The target was the large ribosomal subunit protein uL14c of green plants (Viridiplantae).

Target sequence: MIQPQTHLNVADNSGARELMCIQIIGASNRRYAHIGDIIVAVIKEAVPNMPLERSEVVRAVIVRTRKELKRDNGMIIRYDDNAAVVIDQEGNPKGTRIFGAIPRELRQFNFTKIVSLAPEVL

Starting binder, a nanobody numbered sequentially along its chain: EVQLVESGGGVVQPGGSLRLSCAASGFDSRYFIQAWYRQAAGIERELIASISIKGKIKYVDSVKGRFTISRDNSENTMYLQMNSLRAEDTGLYYCAYNVYDPRDPDYWGQGTLVTVSS

Predicted structure:
């Protein structure tokens, strides 16, 4: 489950490697972020000599969770990690590549550019 | 739950001063750009002052030299000191929080009314 203080892997080549969730953007009563939710996060680890640095605050979209995702047809999908993609204000990825599999539901949530960059969409 | 509560508005004569406060709760203000907006009747909300996450302050020309934005992150509160007030400063004043761009806030207060009239 993803909530404030949860650490996440970064699933892109933006320069951030690890994030910590600070705030879930949206309704004030939400306890947990789900796939497709936007979070405010702080960078805990970063690649040296890139624009994104440790301690920087970014927006990110959740693209994988360890929590089970149940689809309408009864299929259950679960990922090996909690991961996010760093995005700009408009919701476009800051990086140019997506690492690992991501769920097709992201297209429904209007993250079509992220989906187009992913090597595998489940 | 996220809340932003503005206070300190009121009626003041031209040339007077007011100090606005914005108390935030439900999130840590240190991680956000902090901003003040105003809205006069019939006009769109106008960004007037902001403080970046690292503390860089910006003002629009119409308030520069008269207004001072400040914050106390330990109290989760930001302030707007308004001096040399003019009739055109009349309006609703909103505090706002955002990560990247103060012109597209994630969180808004409900506003506090400032009226400058004799």
């Amino acid at each position: 489950m993803i909530q404030p203080q949860t650490h996440l892997n970064v699933a892109d080549n933006s320069g951030a490697r690890e994030l910590m969730c600070i705030q879930i953007i949206g309704a004030s009563n939400r306890r947990y972020a789900h796939i497709g939710d936007i979070i405010v996060a702080v960078i805990k680890e970063a690649v040296p000599n890139m624009p994104l640095e440790r301690s920087e605050v970014v927006r990110a979209v959740i693209v994988r969770t360890r929590k089970e995702l149940k689809r309408d047809n009864g299929m259950i999908i679960r990922y090996d990690d909690n991961a996010a993609v760093v995005i700009d204000q408009e919701g476009n990825p800051k990086g140019t590549r997506i690492f690992g599999a991501i769920p097709r539901e992201l297209r429904q949530f209007n993250f079509t550019k992220i989906v187009s960059l992913a090597p595998e969409v489940l | 739950e996220v809340q932003l509560v503005e206070s300190g508005g009121g009626v003041v004569q031209p040339g007077g001063s007011l100090r606005l406060s914005c108390a935030a709760s439900g999130f840590d203000s240190r991680y956000f750009i902090q901003a003040w907006y105003r809205q006069a009747a019939g006009i769109e909300r106008e960004l007037i002052a902001s403080i970046s996450i690292k503390g860089k302050i910006k003002y629009v020309d119409s308030v520069k030299g008269r207004f001072t934005i400040s914050r106390d992150n330990s109290e989760n509160t930001m302030y707007l000191q308004m001096n040399s007030l003019r009739a055109e400063d009349t309006g609703l004043y909103y505090c706002a929080y955002n990560v990247y761009d103060p012109r597209d806030p994630d969180y808004w207060g409900q506003g506090t009314l400032v009226t400058v009239s004799s």

All structures, and the effect of every substitution, were predicted by computation rather than measured.

The first step put arginine in place of Asp104, in the binder's CDR3 loop, and was predicted to strengthen binding greatly. The aspartate had rested against target Gln89 and formed hydrogen bonds to it through both backbone and side chain. Arginine gave up the side-chain bond, kept the other contacts, and added a salt bridge to target Glu90. Binder Tyr107 also came into contact with target Ile25. The gain probably came from exchanging a negative charge near Glu90 for a positive one able to pair with it. This variant became the parent sequence, the best design so far and the basis for further substitution.

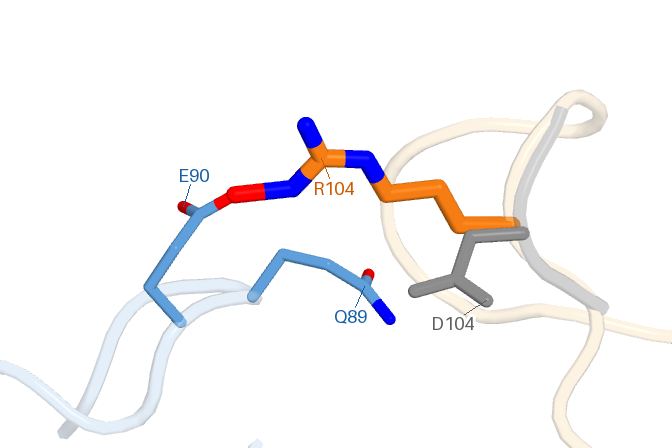
Arginine (new side chain, orange) in place of binder Asp104 (old side chain, gray), with target Gln89 and Glu90 in blue. Dashes in these pictures mark polar contacts in a single prediction; only those that persist from model to model count as bonds in the text.

With phenylalanine in place of Tyr100, also in CDR3, the computed outlook for binding was strongly negative. The tyrosine had lain against target Val58, Arg59, Asp88, Gln89 and Lys94, with hydrogen bonds to the backbone of Arg59 and Ile87. The variant could not be placed reliably on the target, so its contacts were unknown. Since phenylalanine differs from tyrosine only in lacking the hydroxyl, the result suggested that hydrogen bonding by this group anchored the ring.

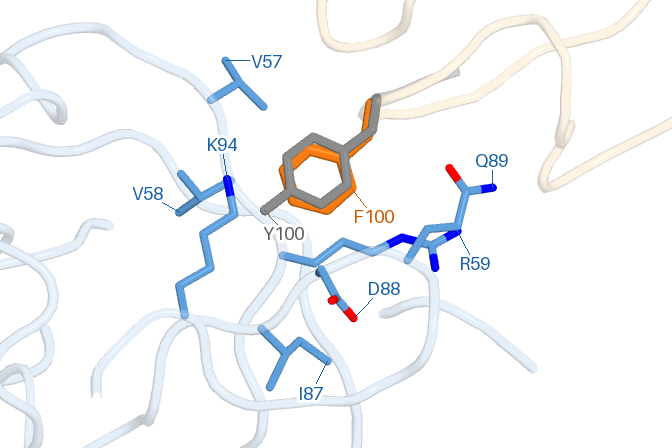
Phenylalanine in place of binder Tyr100, among target residues including Val58, Arg59, Ile87 and Lys94.

A variant with glutamine in place of Tyr100 was next set against the parent sequence, and its predicted binding was far inferior. No dependable model of the complex emerged. Glutamine can donate and accept hydrogen bonds, but it is shorter and more flexible than tyrosine. It presumably could neither reach the same target backbone groups nor replace the broad surface of the ring.

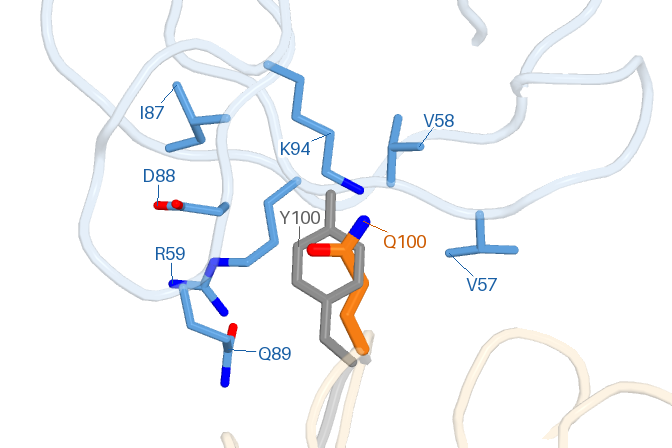
Glutamine in place of binder Tyr100, with target Val57 to Arg59, Ile87 to Gln89, and Lys94.

The binder with asparagine in place of Tyr31, in CDR1, lost much of its predicted affinity. This tyrosine had covered two hydrophobic side chains, Ile22 and Val57, on the target's strands. The variant's position on the target was uncertain, but a small polar amide would be a poor cover for such a patch, which probably accounted for the loss.

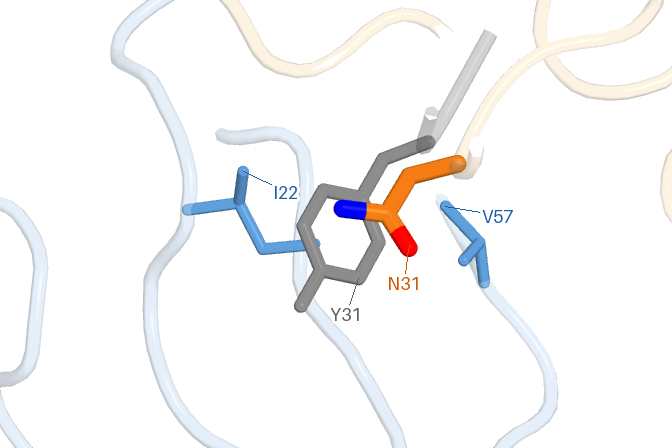
Asparagine in place of binder Tyr31, beside target Ile22 and Val57.

The fifth step combined valine in place of Tyr100 with phenylalanine in place of Tyr107, both in CDR3, and was predicted to weaken binding severely. In the parent sequence, Tyr107 had touched target Gln23 and Ile25 and formed a hydrogen bond to the backbone of Ile24. The pair of substitutions removed its hydroxyl along with both the ring and the hydroxyl of Tyr100, and left no trustworthy bound structure. Given the earlier results at position 100, valine might have been enough to cause the loss, so the effect of Phe107 could not be judged.

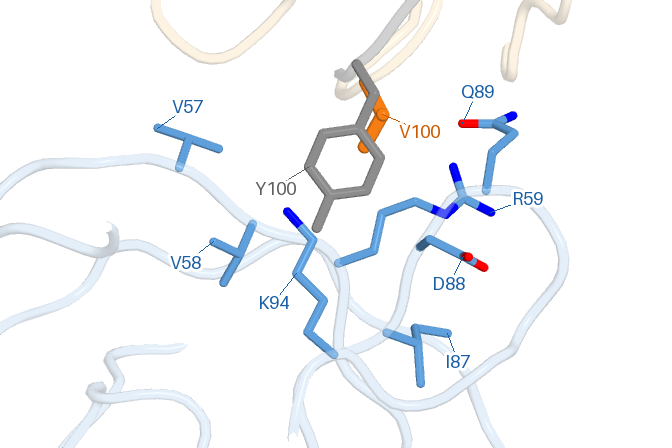
Valine in place of binder Tyr100, with target residues including Val58, Arg59, Ile87 and Gln89.

For leucine in place of Val99, in CDR3, the binding forecast was very unfavorable. The valine had nestled among target Val40, Val57, Val58 and Arg59, whereas the leucine variant found no well-defined position. Both side chains are hydrophobic, but leucine is larger and branches one carbon farther from the backbone. The likely reading was that this site selected for size and shape as well as nonpolar character.

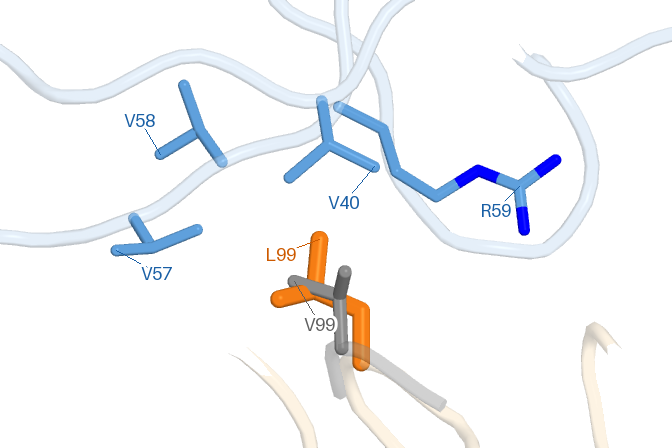
Leucine in place of binder Val99, with target Val40, Val57, Val58 and Arg59.

When lysine in place of Arg104 was compared with the parent sequence, modelled binding was about the same. Lysine reproduced the backbone hydrogen bond and packing with target Gln89, as well as the salt bridge to Glu90. Binder Tyr107 lost its contact with target Gln23 at no evident cost. A positive charge on a long side chain thus seemed to matter more than the particular charged group. With nothing gained, arginine was retained.

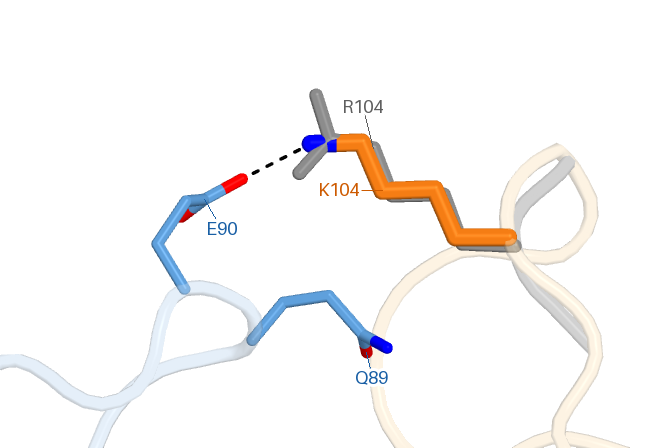
Lysine in place of binder Arg104, beside target Gln89 and Glu90.

The variant with tyrosine in place of Arg104 lost predicted affinity. Tyrosine still leaned on target Gln89, but the backbone hydrogen bond and the salt bridge to Glu90 were gone. Nearby, binder Asp106 parted from target Ile25, and binder Tyr107 from both Gln23 and Ile25. A new contact between binder Glu1 and target Ser28 evidently did not compensate. The result supported the inference that bulk at position 104 could not stand in for positive charge.

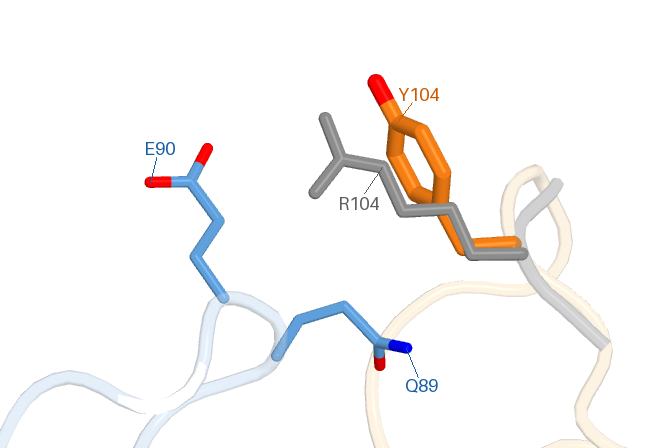
Tyrosine in place of binder Arg104, beside target Gln89 and Glu90.

Histidine in place of Phe32, in CDR1, sharply weakened computed binding. The phenylalanine had sat against target Gln23 and Val40, and the variant gave no reliable arrangement from which to read new contacts. Histidine is also aromatic, but its smaller, more polar ring is costlier to remove from water and was probably a poor partner for Val40.

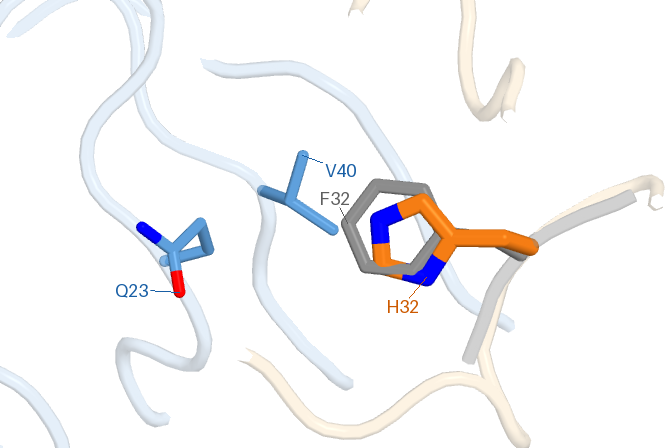
Histidine in place of binder Phe32, with the variant overlaid on the parent's bound position beside target Gln23 and Val40.

In the tenth step, leucine in place of Phe27, another CDR1 residue, gave a positive outlook for predicted binding. The phenylalanine had pressed against target Gln23, whereas leucine only grazed it, and binder Tyr107 lost its contact with Gln23 as well. These changes in contact did not explain the improvement. The variant, carrying Leu27 and Arg104, became the parent sequence.

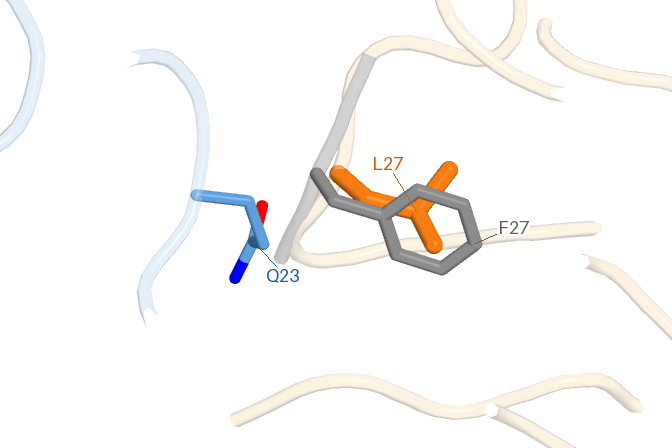
Leucine in place of binder Phe27, near target Gln23.

Isoleucine in place of Val99 was set against this new parent, and its predicted binding was inferior. Isoleucine met the same target residues as valine, namely Val40, Val57, Val58 and Arg59, although binder Asp106 lost touch with target Ile25. Unlike leucine, isoleucine shares valine's branching next to the backbone, which may explain why it was less disruptive. Both larger residues fared worse than valine, however, suggesting that the site had little room for an extra carbon.

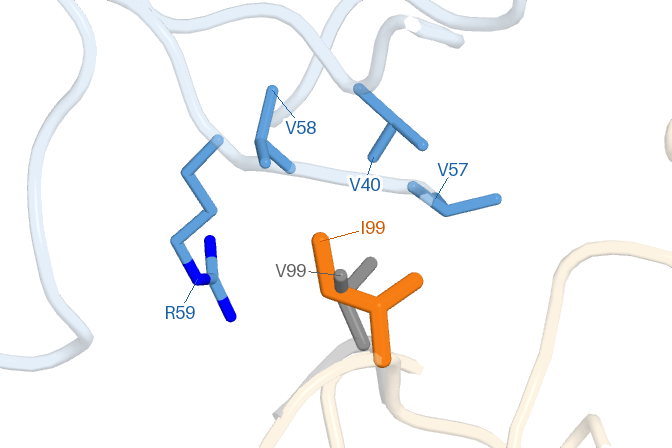
Isoleucine in place of binder Val99, with target Val40, Val57, Val58 and Arg59.

A binder carrying both phenylalanine in place of Ile53, in CDR2, and glutamine in place of Arg104 lost a great deal of modelled affinity. Phenylalanine lay against target Val57, as isoleucine had. Glutamine stayed in contact with target Gln89 but, being neutral, made no salt bridge to Glu90, and binder Asp106 again left target Ile25. The missing charge was a plausible contributor, though the bulkier residue at position 53 might also have been costly. Neither substitution was examined alone.

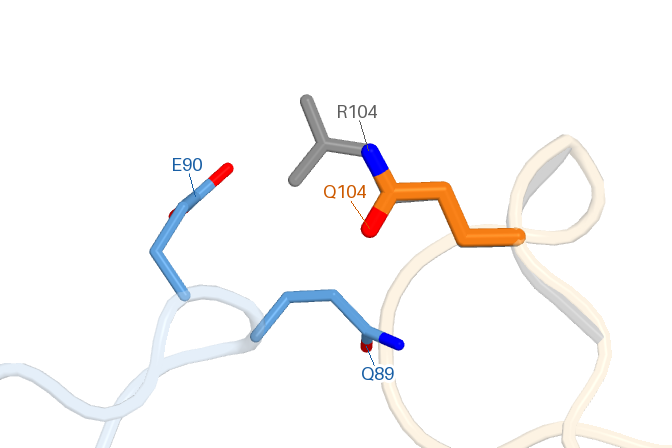
Glutamine in place of binder Arg104, beside target Gln89 and Glu90.

Asparagine in place of Ile53 was predicted to leave binding essentially as it was. The isoleucine had rested on target Val57, which asparagine scarcely reached. Because this hydrophobic contact could be largely surrendered without an evident penalty, it appeared to contribute little. The parent sequence kept its isoleucine.

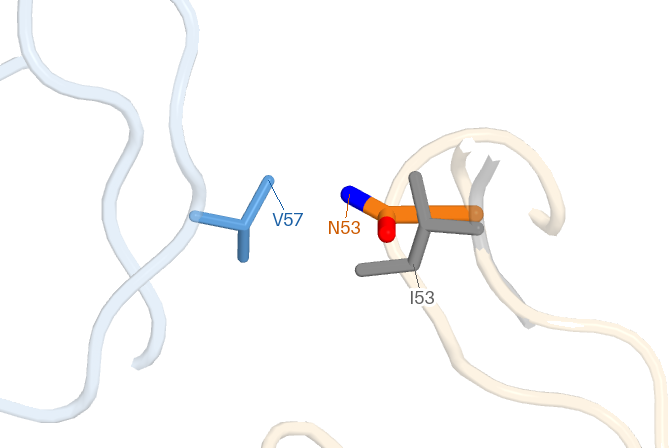
Asparagine in place of binder Ile53, near target Val57.

With phenylalanine in place of Tyr100 and aspartate in place of Arg104 together, the computed prospects for binding were far poorer. The complex could not be modelled with confidence. One substitution removed the hydroxyl thought to bond to the target backbone, and the other returned a negative charge to the position that had paired with target Glu90. Each residue had already proved unfavorable in a single comparison, and the combination agreed with those results.

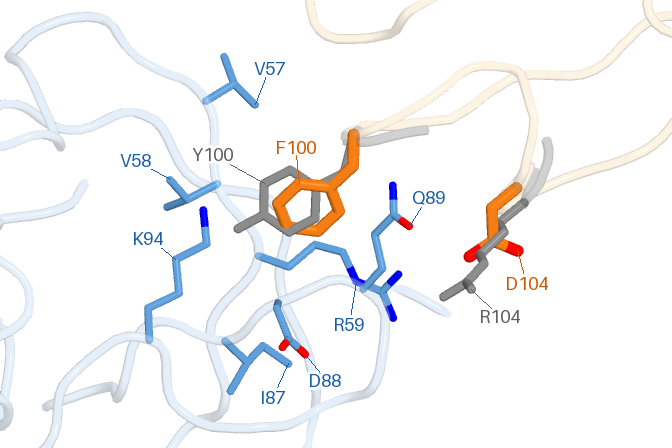
Phenylalanine in place of binder Tyr100 and aspartate in place of Arg104, with target residues including Arg59, Ile87, Gln89 and Glu90.

Phenylalanine in place of Asp106, in CDR3, was weighed against the parent sequence and found far inferior in predicted binding. The aspartate had touched target Ile25 and formed a salt bridge with target Arg59. Phenylalanine lay against both residues but could not pair with the charge. The cost might have come from fitting a large, rigid ring beside Arg59, so this step alone did not establish that the salt bridge was necessary.

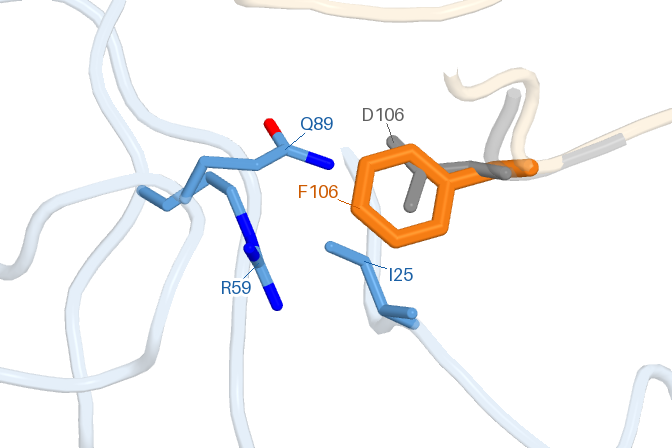
Phenylalanine in place of binder Asp106, with target Ile25, Arg59 and Gln89.

The variant with alanine in place of Asn98 and leucine in place of Asp106, both in CDR3, gained predicted affinity. Neither asparagine nor alanine at position 98 made a lasting contact with the target. Leucine kept the contact with target Ile25 and gave up the salt bridge to Arg59, which was therefore dispensable in this setting. Leucine may have suited the nonpolar Ile25 without crowding Arg59 as phenylalanine might have, while alanine may have influenced the shape of the loop. Their contributions could not be separated, and both were kept.

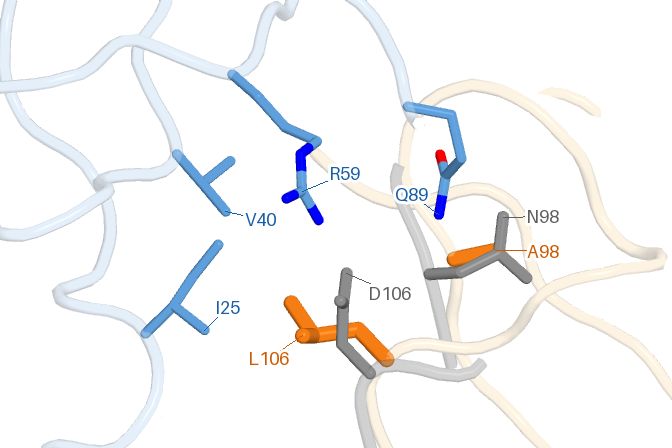
Leucine in place of binder Asp106 and alanine in place of Asn98, with target Ile25, Val40, Arg59 and Gln89.

This last variant was the best of the series. It differed from the starting binder by Leu27, Ala98, Arg104 and Leu106, its interface was modelled with confidence, and its predicted binding was far better than at the start.

Final sequence: EVQLVESGGGVVQPGGSLRLSCAASGLDSRYFIQAWYRQAAGIERELIASISIKGKIKYVDSVKGRFTISRDNSENTMYLQMNSLRAEDTGLYYCAYAVYDPRRPLYWGQGTLVTVSS

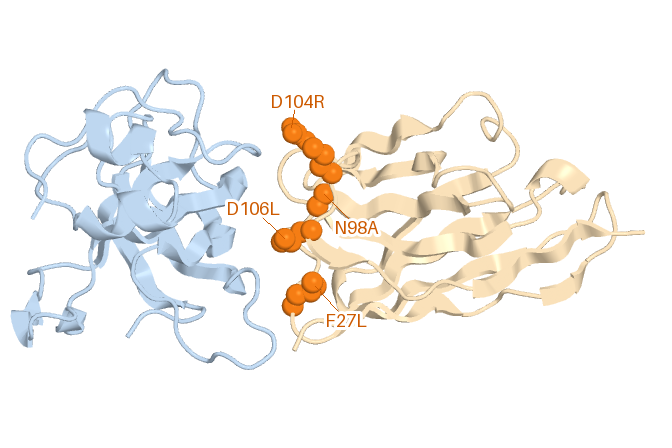
The whole final complex, with the target in pale blue, the binder in pale orange, and the side chains that differ from the start as orange spheres.

Taken together, the predictions favored a binder centered on two adjacent CDR3 residues. Position 100 called for tyrosine, which combined broad packing with hydrogen bonds to the target backbone at Arg59 and Ile87. Position 99 called for a compact valine against target Val40, Val57, Val58 and Arg59. In CDR1, the large aromatic rings of Tyr31 and Phe32 were preferred over the mostly nonpolar surface formed by target Ile22, Gln23, Val40, Val42 and Val57. Binder position 104 did best with arginine or lysine opposite target Glu90. Leucine was favored at position 27, for reasons the contacts did not reveal, and at position 106 when accompanied by Ala98, while position 53 accepted either isoleucine or asparagine.

The predictions argued against removing the hydroxyl or the ring of binder Tyr100, enlarging Val99, putting smaller polar residues at positions 31 and 32, placing a neutral or acidic residue at position 104, and introducing phenylalanine at position 106. At the center of this interface, even the removal of one oxygen or the addition of one carbon was enough to lower the expected affinity.